Interface mutations in a minibinder against a HicA family toxin

The target was a type II toxin-antitoxin system HicA family toxin from Helicobacter winghamensis.

Target sequence: MQRVSKKAIRNLCESLKLDFIENKAFLKRGGQFIVYKEPQGRMPQYKDALFLSNSLKSIFYFLEAKLKEKLRKETQKEADLYVKQYLQKRAEAKERQKAFKQSKNYQPSFIF

Starting binder sequence: MSRAERRALAIGEELVRALRNGEPKPDLEALIAEAEPGLSPDEQDDLRINVQFSKAWYERRKARQ

Computed backbone of the complex, before any changes:
């Protein structure tokens, strides 16, 4: 069985702009290991916790899932941007061709 | 925000000030004792839980200095 290190968890937190703390006082509130996002302009409190567990493995899986979602969104954003730029260039090329043919209609399929 | 949360936040700000100014860690039990009067047992528990969150935050920040 693979043991999850606190170093690996801290590295994942840094990548996700999250923080990791531990304190046994939280055992009755769901677990001694806590992931949270630091709030703007105030001291973080218990209500800022995103995930609590007594298991580092569970903390790791939570962070891994968050990282996978972040990467999925970034990949989708890059793909969407590429398609948008391609369609823009195609619409500009059609605009130039239209100027020679004097077409009445212009409907770029993806500008709306 | 509950009054227990507000009092815990005030204690947390004492930790921030100590860290910023390079002062010794405040006596958290003394600060809690000053903050507990008038709180129900449930409110006292909430106060302590939030102070423990601030303590853990403080220890992590101090270790990174």
């Amino acid at each position: 069985m693979q043991r999850v290190s606190k170093k690996a968890i801290r590295n994942l937190c840094e990548s996700l702009k999250l923080d990791f703390i531990e304190n046994k006082a939280f055992l009755k509130r769901g677990g001694q290991f806590i992931v949270y996002k630091e709030p703007q302009g105030r001291m973080p409190q218990y209500k800022d916790a995103l995930f609590l567990s007594n298991s580092l493995k569970s903390i790791f899986y939570f962070l891994e899932a968050k990282l996978k979602e972040k990467l999925r969104k970034e990949t989708q954003k890059e793909a969407d941007l590429y398609v948008k730029q391609y369609l823009q260039k195609r619409a500009e090329a059609k605009e130039r061709q239209k100027a020679f043919k004097q077409s009445k209609n212009y409907q770029p399929s993806f500008i709306f | 925000m509950s009054r227990a949360e507000r009092r815990a936040l005030a204690i947390g700000e004492e930790l921030v000030r100590a860290l910023r100014n390079g002062e010794p860690k405040p006596d958290l039990e003394a600060l809690i004792a000053e903050a507990e009067p008038g709180l129900s047992p449930d409110e006292q528990d909430d106060l302590r839980i939030n102070v423990q969150f601030s303590k853990a935050w403080y220890e992590r920040r101090k270790a990174r200095q």

Every structure and every effect on binding described here came from computation, not from experiment.

1. Predicted binding with N50Q+Q52N improved. Both positions lay in the binder's third helix. Asn50 had hydrogen-bonded to the backbone of target Tyr46, and the longer Gln50 kept that bond, added one to the backbone of target Pro44 and rested against target Gln45. Asn52 kept its backbone hydrogen bond to target Asn23, gave up the side-chain one, and touched target Phe26 instead of Ala25. The extra reach at position 50 may have helped, but neither mutation was tested alone. Both were carried forward.

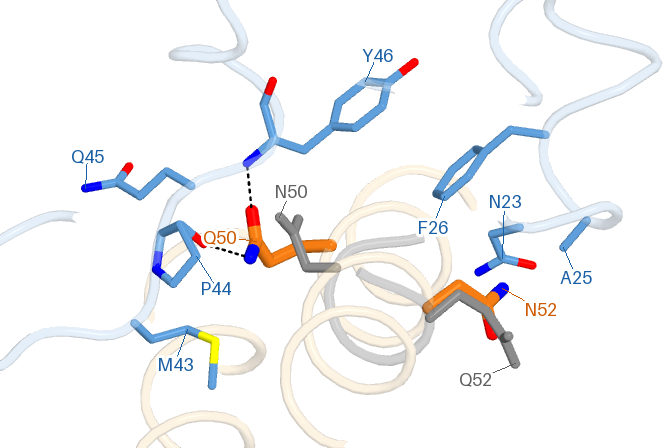
N50Q+Q52N, with old side chains gray, new ones orange, and target residues including Asn23, Phe26, Pro44 and Tyr46 blue. These views use one predicted model apiece and draw its polar contacts as dashes; the text goes by what most predictions agree on, which may be fewer bonds.

2. The binder was changed by L9M, and the model predicted impaired binding. Leu9, in the first helix, had only grazed target Gln45. The methionine variant could not be placed reliably on the target, so the contacts offered no explanation. Leucine stayed.

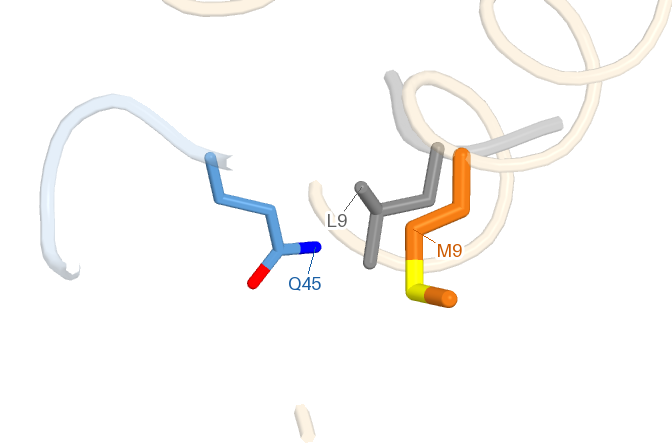
L9M beside target Gln45.

3. L47F left the binder's predicted hold on the target much tighter than that of the best design so far. Neither leucine nor phenylalanine at this third-helix position made lasting contact with the target, although binder Leu9 now packed against target Met43. The larger aromatic side chain may have adjusted how the binder's helices sat together, an indirect effect that the contacts could not establish. Phe47 was kept.

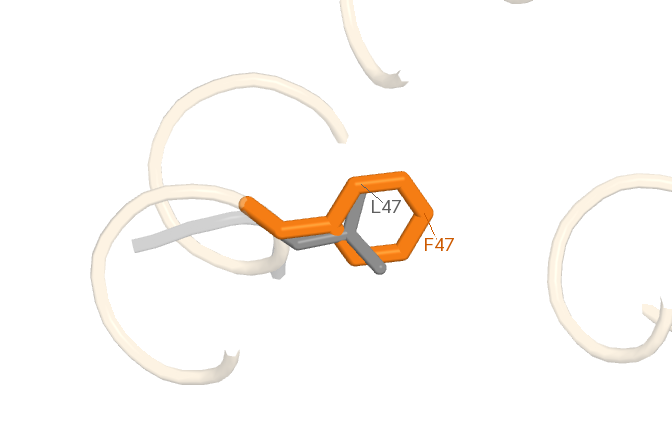
L47F, with no target residue near enough to be drawn.

4. As a result of L15R, predicted affinity was lost. Leu15, in the first helix, had lain against target Met43, whereas arginine found no stable partner. Binder Leu9 and Val16 also came away from Met43, although binder Glu13 gained contact with it. A charged group was probably a poor substitute in the nonpolar cover around that methionine, and the mutation was dropped.

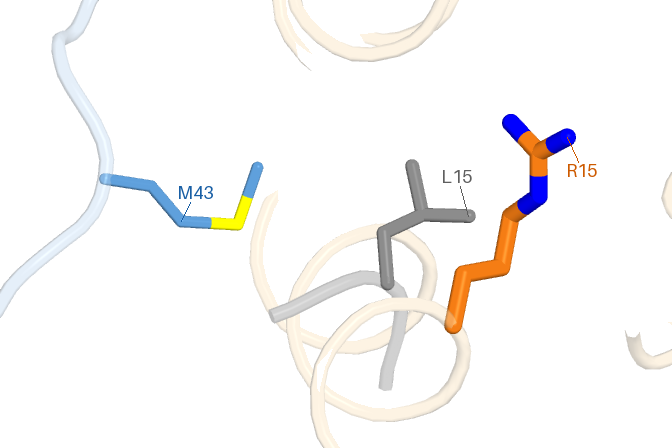
L15R next to target Met43.

5. The change was R64A, and the modelled hold came out neither tighter nor looser. Arg64, at the end of the third helix, had formed a salt bridge with target Asp19, which alanine could not replace. That ion pair apparently contributed little in this design, as is common for charges exposed to water. Arg64 remained.

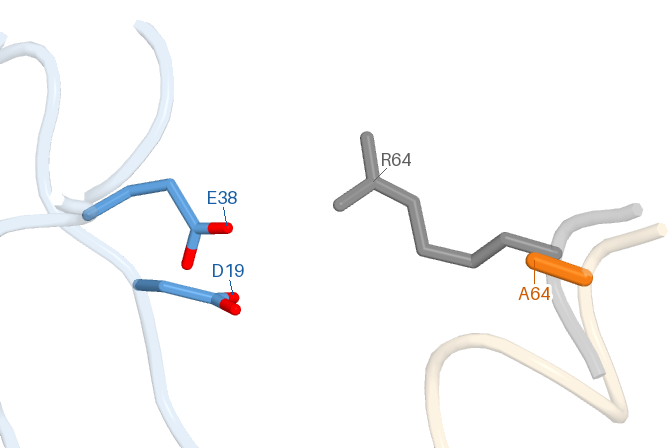
R64A with target Asp19 and Glu38.

6. Given R61Q, the variant was expected to surpass the best design so far in binding. Arg61, in the third helix, had packed against target Glu38 and formed a salt bridge with it, while Gln61 only brushed target Asp19 and Tyr36. However, binder Arg64 now paired with Glu38 as well as Asp19, and binder Trp57 gained contact with target Pro39. One arginine may have served this acidic patch better than two neighbouring ones. Gln61 was carried forward.

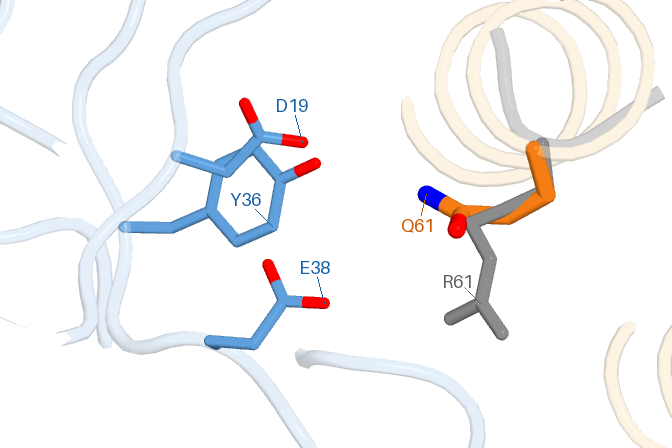
R61Q among target Asp19, Tyr36 and Glu38.

7. Computed binding with Q50H+W57I worsened sharply. His50 leaned on target Tyr46 but lacked the glutamine's hydrogen bonds to the target backbone. Ile57 kept the tryptophan's contacts with target Tyr36, Met43 and Pro44, exchanging Pro39 for Ile21. Either the missing hydrogen bonds or the loss of the broad indole ring could have been responsible. The pair was discarded.

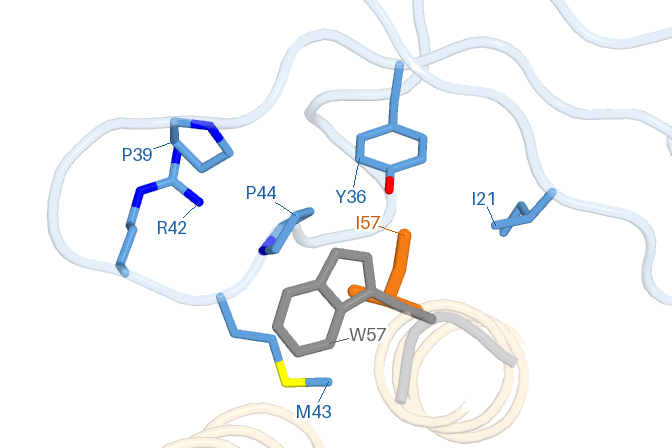
W57I with target residues including Ile21, Tyr36, Pro39, Met43 and Pro44.

8. The binder received E13F, and a large impairment of predicted binding followed. Glu13, in the first helix, had been just within reach of target Met43, and phenylalanine made no persistent contact. Binder Leu15, Val16 and Ile49 lost their packing on target Met43, Arg42 and Phe26, respectively. These scattered losses suggested that the bulky ring had shifted the overall fit. Glu13 was retained.

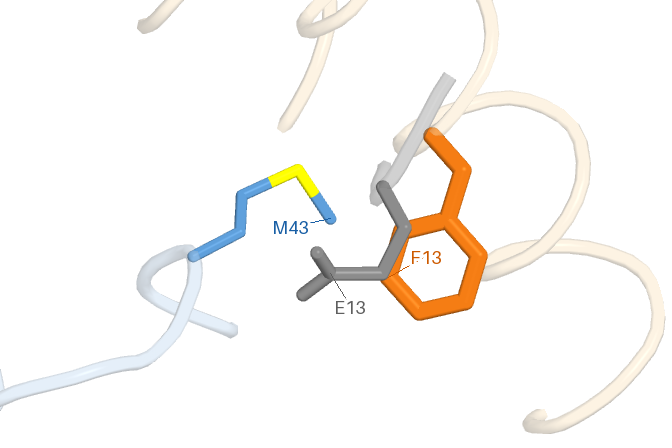
E13F near target Met43.

9. V16K left the modelled hold far looser than that of the best design so far. Val16, in the first helix, had nestled against target Arg42 and Met43, while lysine merely skimmed them and Gly41. Binder Leu15 and Ser54 also lost Met43. Putting a positive charge beside an arginine, while removing a compact hydrophobic group, probably suited this loop poorly. The mutation was rejected.

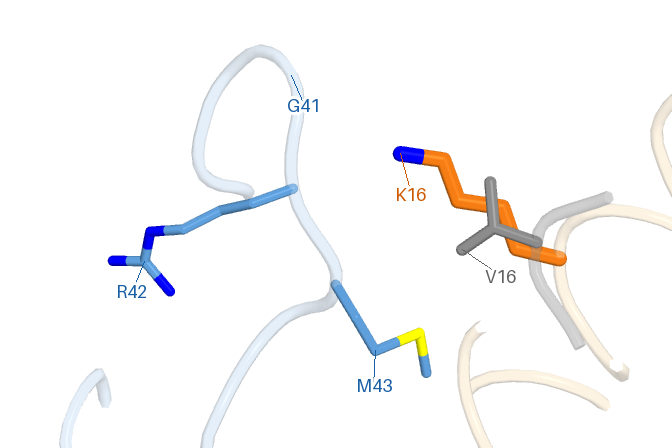
V16K alongside target Gly41, Arg42 and Met43.

10. As a result of V16A, computed affinity fell. Alanine made no steady contact with the target loop, and binder Leu15 again slipped off target Met43. Since alanine carries no charge, the result suggested that the valine's packing mattered in itself, with lysine's charge or length perhaps explaining its heavier penalty. Val16 stayed.

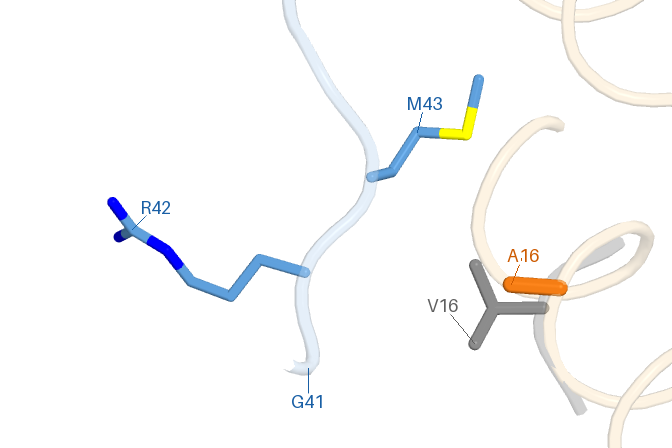
V16A alongside target Gly41, Arg42 and Met43.

11. The mutation was N52A, and the predicted effect was a looser hold. Binder Asn52 had made a backbone hydrogen bond to target Asn23, whereas Ala52 touched target Phe26 instead. Alanine has the same backbone groups, so the asparagine side chain may have helped position the helix for that bond. Asn52 was kept.

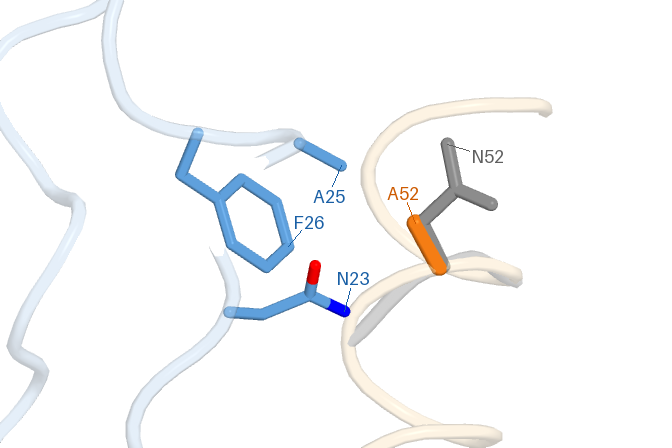
N52A with target Asn23, Ala25 and Phe26.

12. Given I49Q, the variant was expected to fall short of the best design so far in binding. Ile49, in the third helix, had packed against target Phe26, Arg29 and Tyr46, and glutamine held on to Tyr46 alone. A branched hydrocarbon probably matched those aromatic rings and the arginine's aliphatic stem better than a polar amide did. Isoleucine remained.

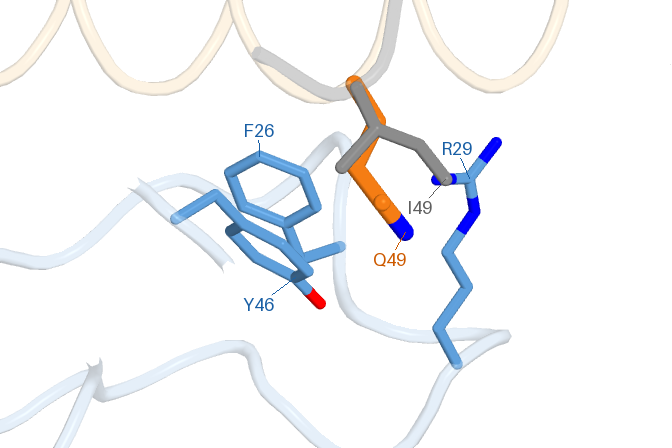
I49Q among target Phe26, Arg29 and Tyr46.

13. Predicted binding with Q50Y+R64A worsened greatly. The mutations removed the amide that had bonded to the backbone of target Pro44 and Tyr46, along with the charge that had paired with target Asp19 and Glu38. No trustworthy arrangement of the complex emerged. R64A had been neutral in trial 5, but that was before Arg64 took over Glu38, so the tyrosine could not be given all the blame. Neither mutation was kept.

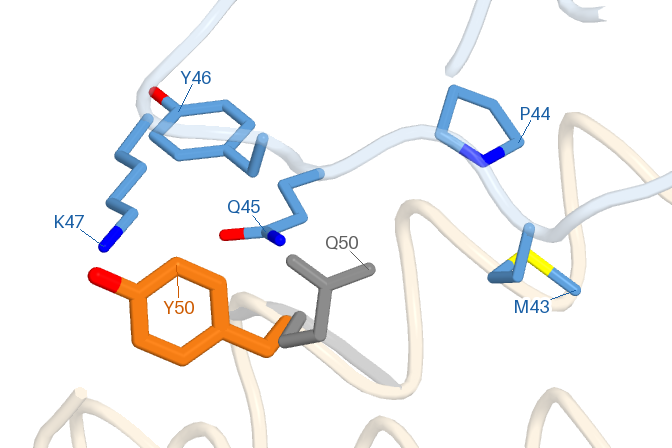
Q50Y, with the variant laid onto the earlier design's pose, beside target Met43, Pro44, Gln45, Tyr46 and Lys47.

14. The binder was changed by W57M+R60H, and modelled binding was severely impaired. In the third helix, Met57 touched the same target residues as the tryptophan had, though binder Phe53 lost target Tyr36. His60 escaped the arginine's close approach to the like-charged target Arg10, but replaced a salt bridge to target Asp19 with a hydrogen bond. A smaller packing surface, the lost ion pair or both may have caused the decline. The pair was dropped.

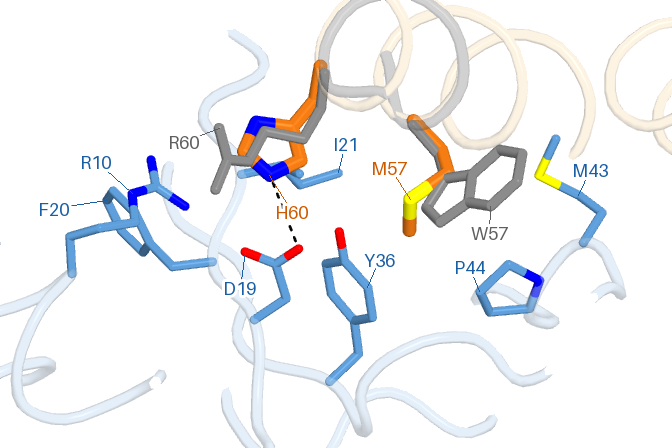
W57M+R60H with target residues including Arg10, Asp19, Ile21, Tyr36 and Met43.

15. A56L+R64T left the computed hold much looser than that of the best design so far. Ala56, in the third helix, had sat against target Asn23, and leucine reached target Ile21 as well. Thr64 lost the salt bridges to target Asp19 and Glu38. Binder Ile49 traded target Tyr46 for Asn23 and Ala25, hinting that the helix had moved. Possible crowding by leucine could not be separated from the lost charge, and neither mutation was adopted.

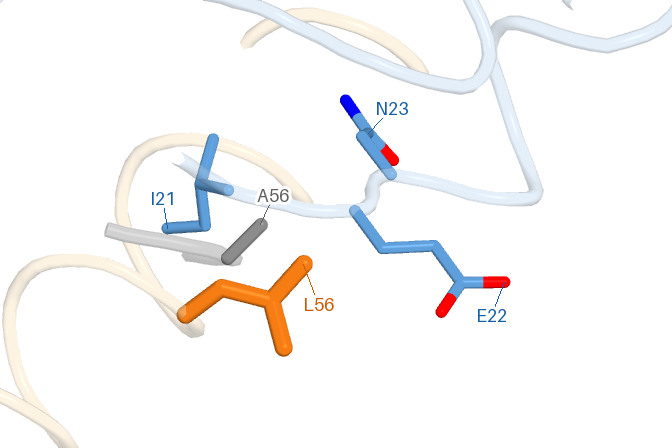
A56L beside target Ile21, Glu22 and Asn23.

16. As a result of G12A+R64H, much predicted affinity was lost. Gly12, in the first helix, had lightly touched target Met43, and binder Arg64 had bridged target Asp19 and Glu38. The variant's position on the target was too uncertain to reveal new contacts. An added methyl group in a tight space and the loss of a dependable positive charge were both plausible causes. The variant was set aside.

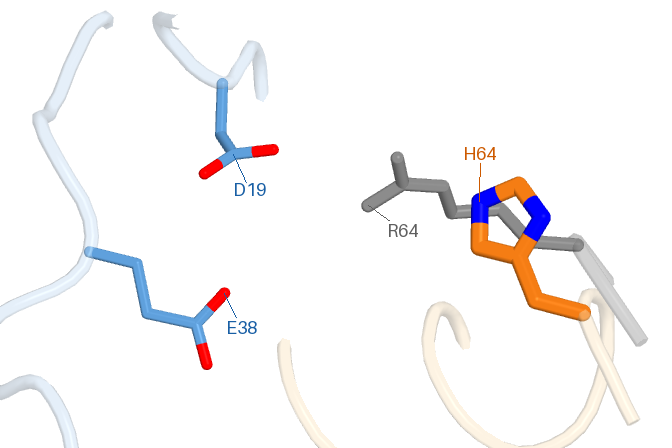
R64H with target Asp19 and Glu38.

17. The change was E5L+R20F, and the predicted hold was neither tighter nor looser. In the first helix, Leu5 still packed against target Lys47 but lacked the glutamate's salt bridge to it. Binder Arg20 had scarcely reached target Gly41, and Phe20 found no regular partner. Both positions seemed tolerant, unless opposing effects had cancelled. The best design so far was unchanged.

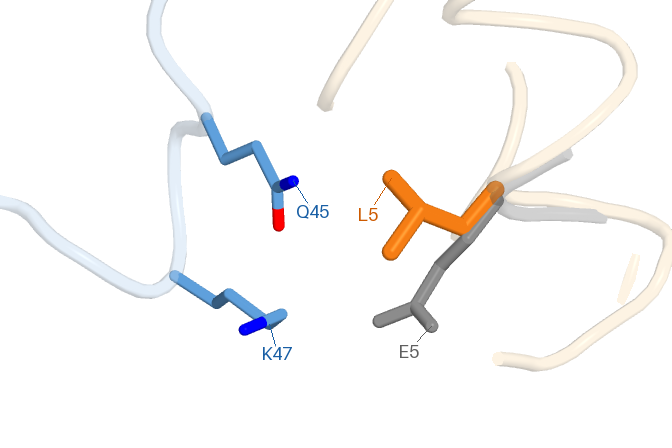
E5L near target Gln45 and Lys47.

The best design overall came from trial 6. It carried L47F+N50Q+Q52N+R61Q and was predicted to bind far better than the starting binder.

Final binder sequence: MSRAERRALAIGEELVRALRNGEPKPDLEALIAEAEPGLSPDEQDDFRIQVNFSKAWYERQKARQ

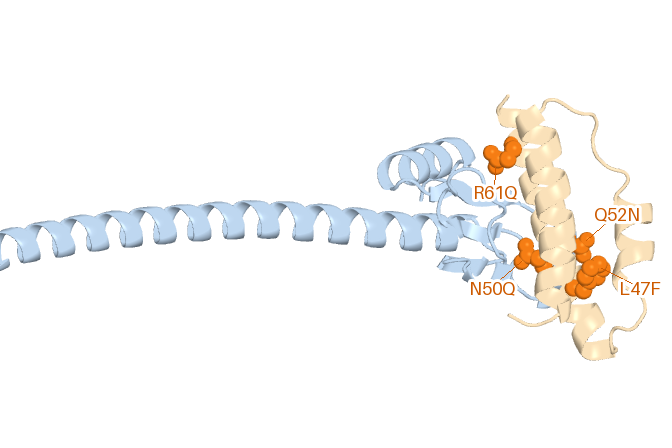
The whole final complex, with the target pale blue, the binder pale orange, and side chains that differ from the start as orange spheres.

For this target, the predictions favored a hydrophobic face on the binder's third helix. Branched Ile49 met target Phe26, Arg29 and Tyr46, and aromatic Trp57 covered target Tyr36, Pro39, Met43 and Pro44. Between them, binder Phe53, which was never varied, lay across a broad patch including target Ile21, Phe26, Ile34 and Tyr46. From the first helix, nonpolar Leu15 and Val16 were preferred against target Met43.

Around that core, the favored binder had Gln50 bonding to the backbone of target Pro44 and Tyr46, Asn52 beside target Asn23, and the untested Asp45 paired with target Arg29. Binder Arg60 and Arg64 faced target Asp19, with Arg64 also reaching Glu38, while neutral glutamine did better than arginine at binder position 61. Phenylalanine was strongly preferred over leucine at binder position 47, despite making no steady target contact.

The predictions disfavored positive charge at binder positions 15 and 16, trimming 16 or 52 to alanine, a polar amide at 49, phenylalanine at 13 and methionine at 9. Paired mutations that replaced binder Gly12, Gln50, Ala56, Trp57, Arg60 or Arg64 were all predicted to be very costly, though the share of each residue remained unresolved.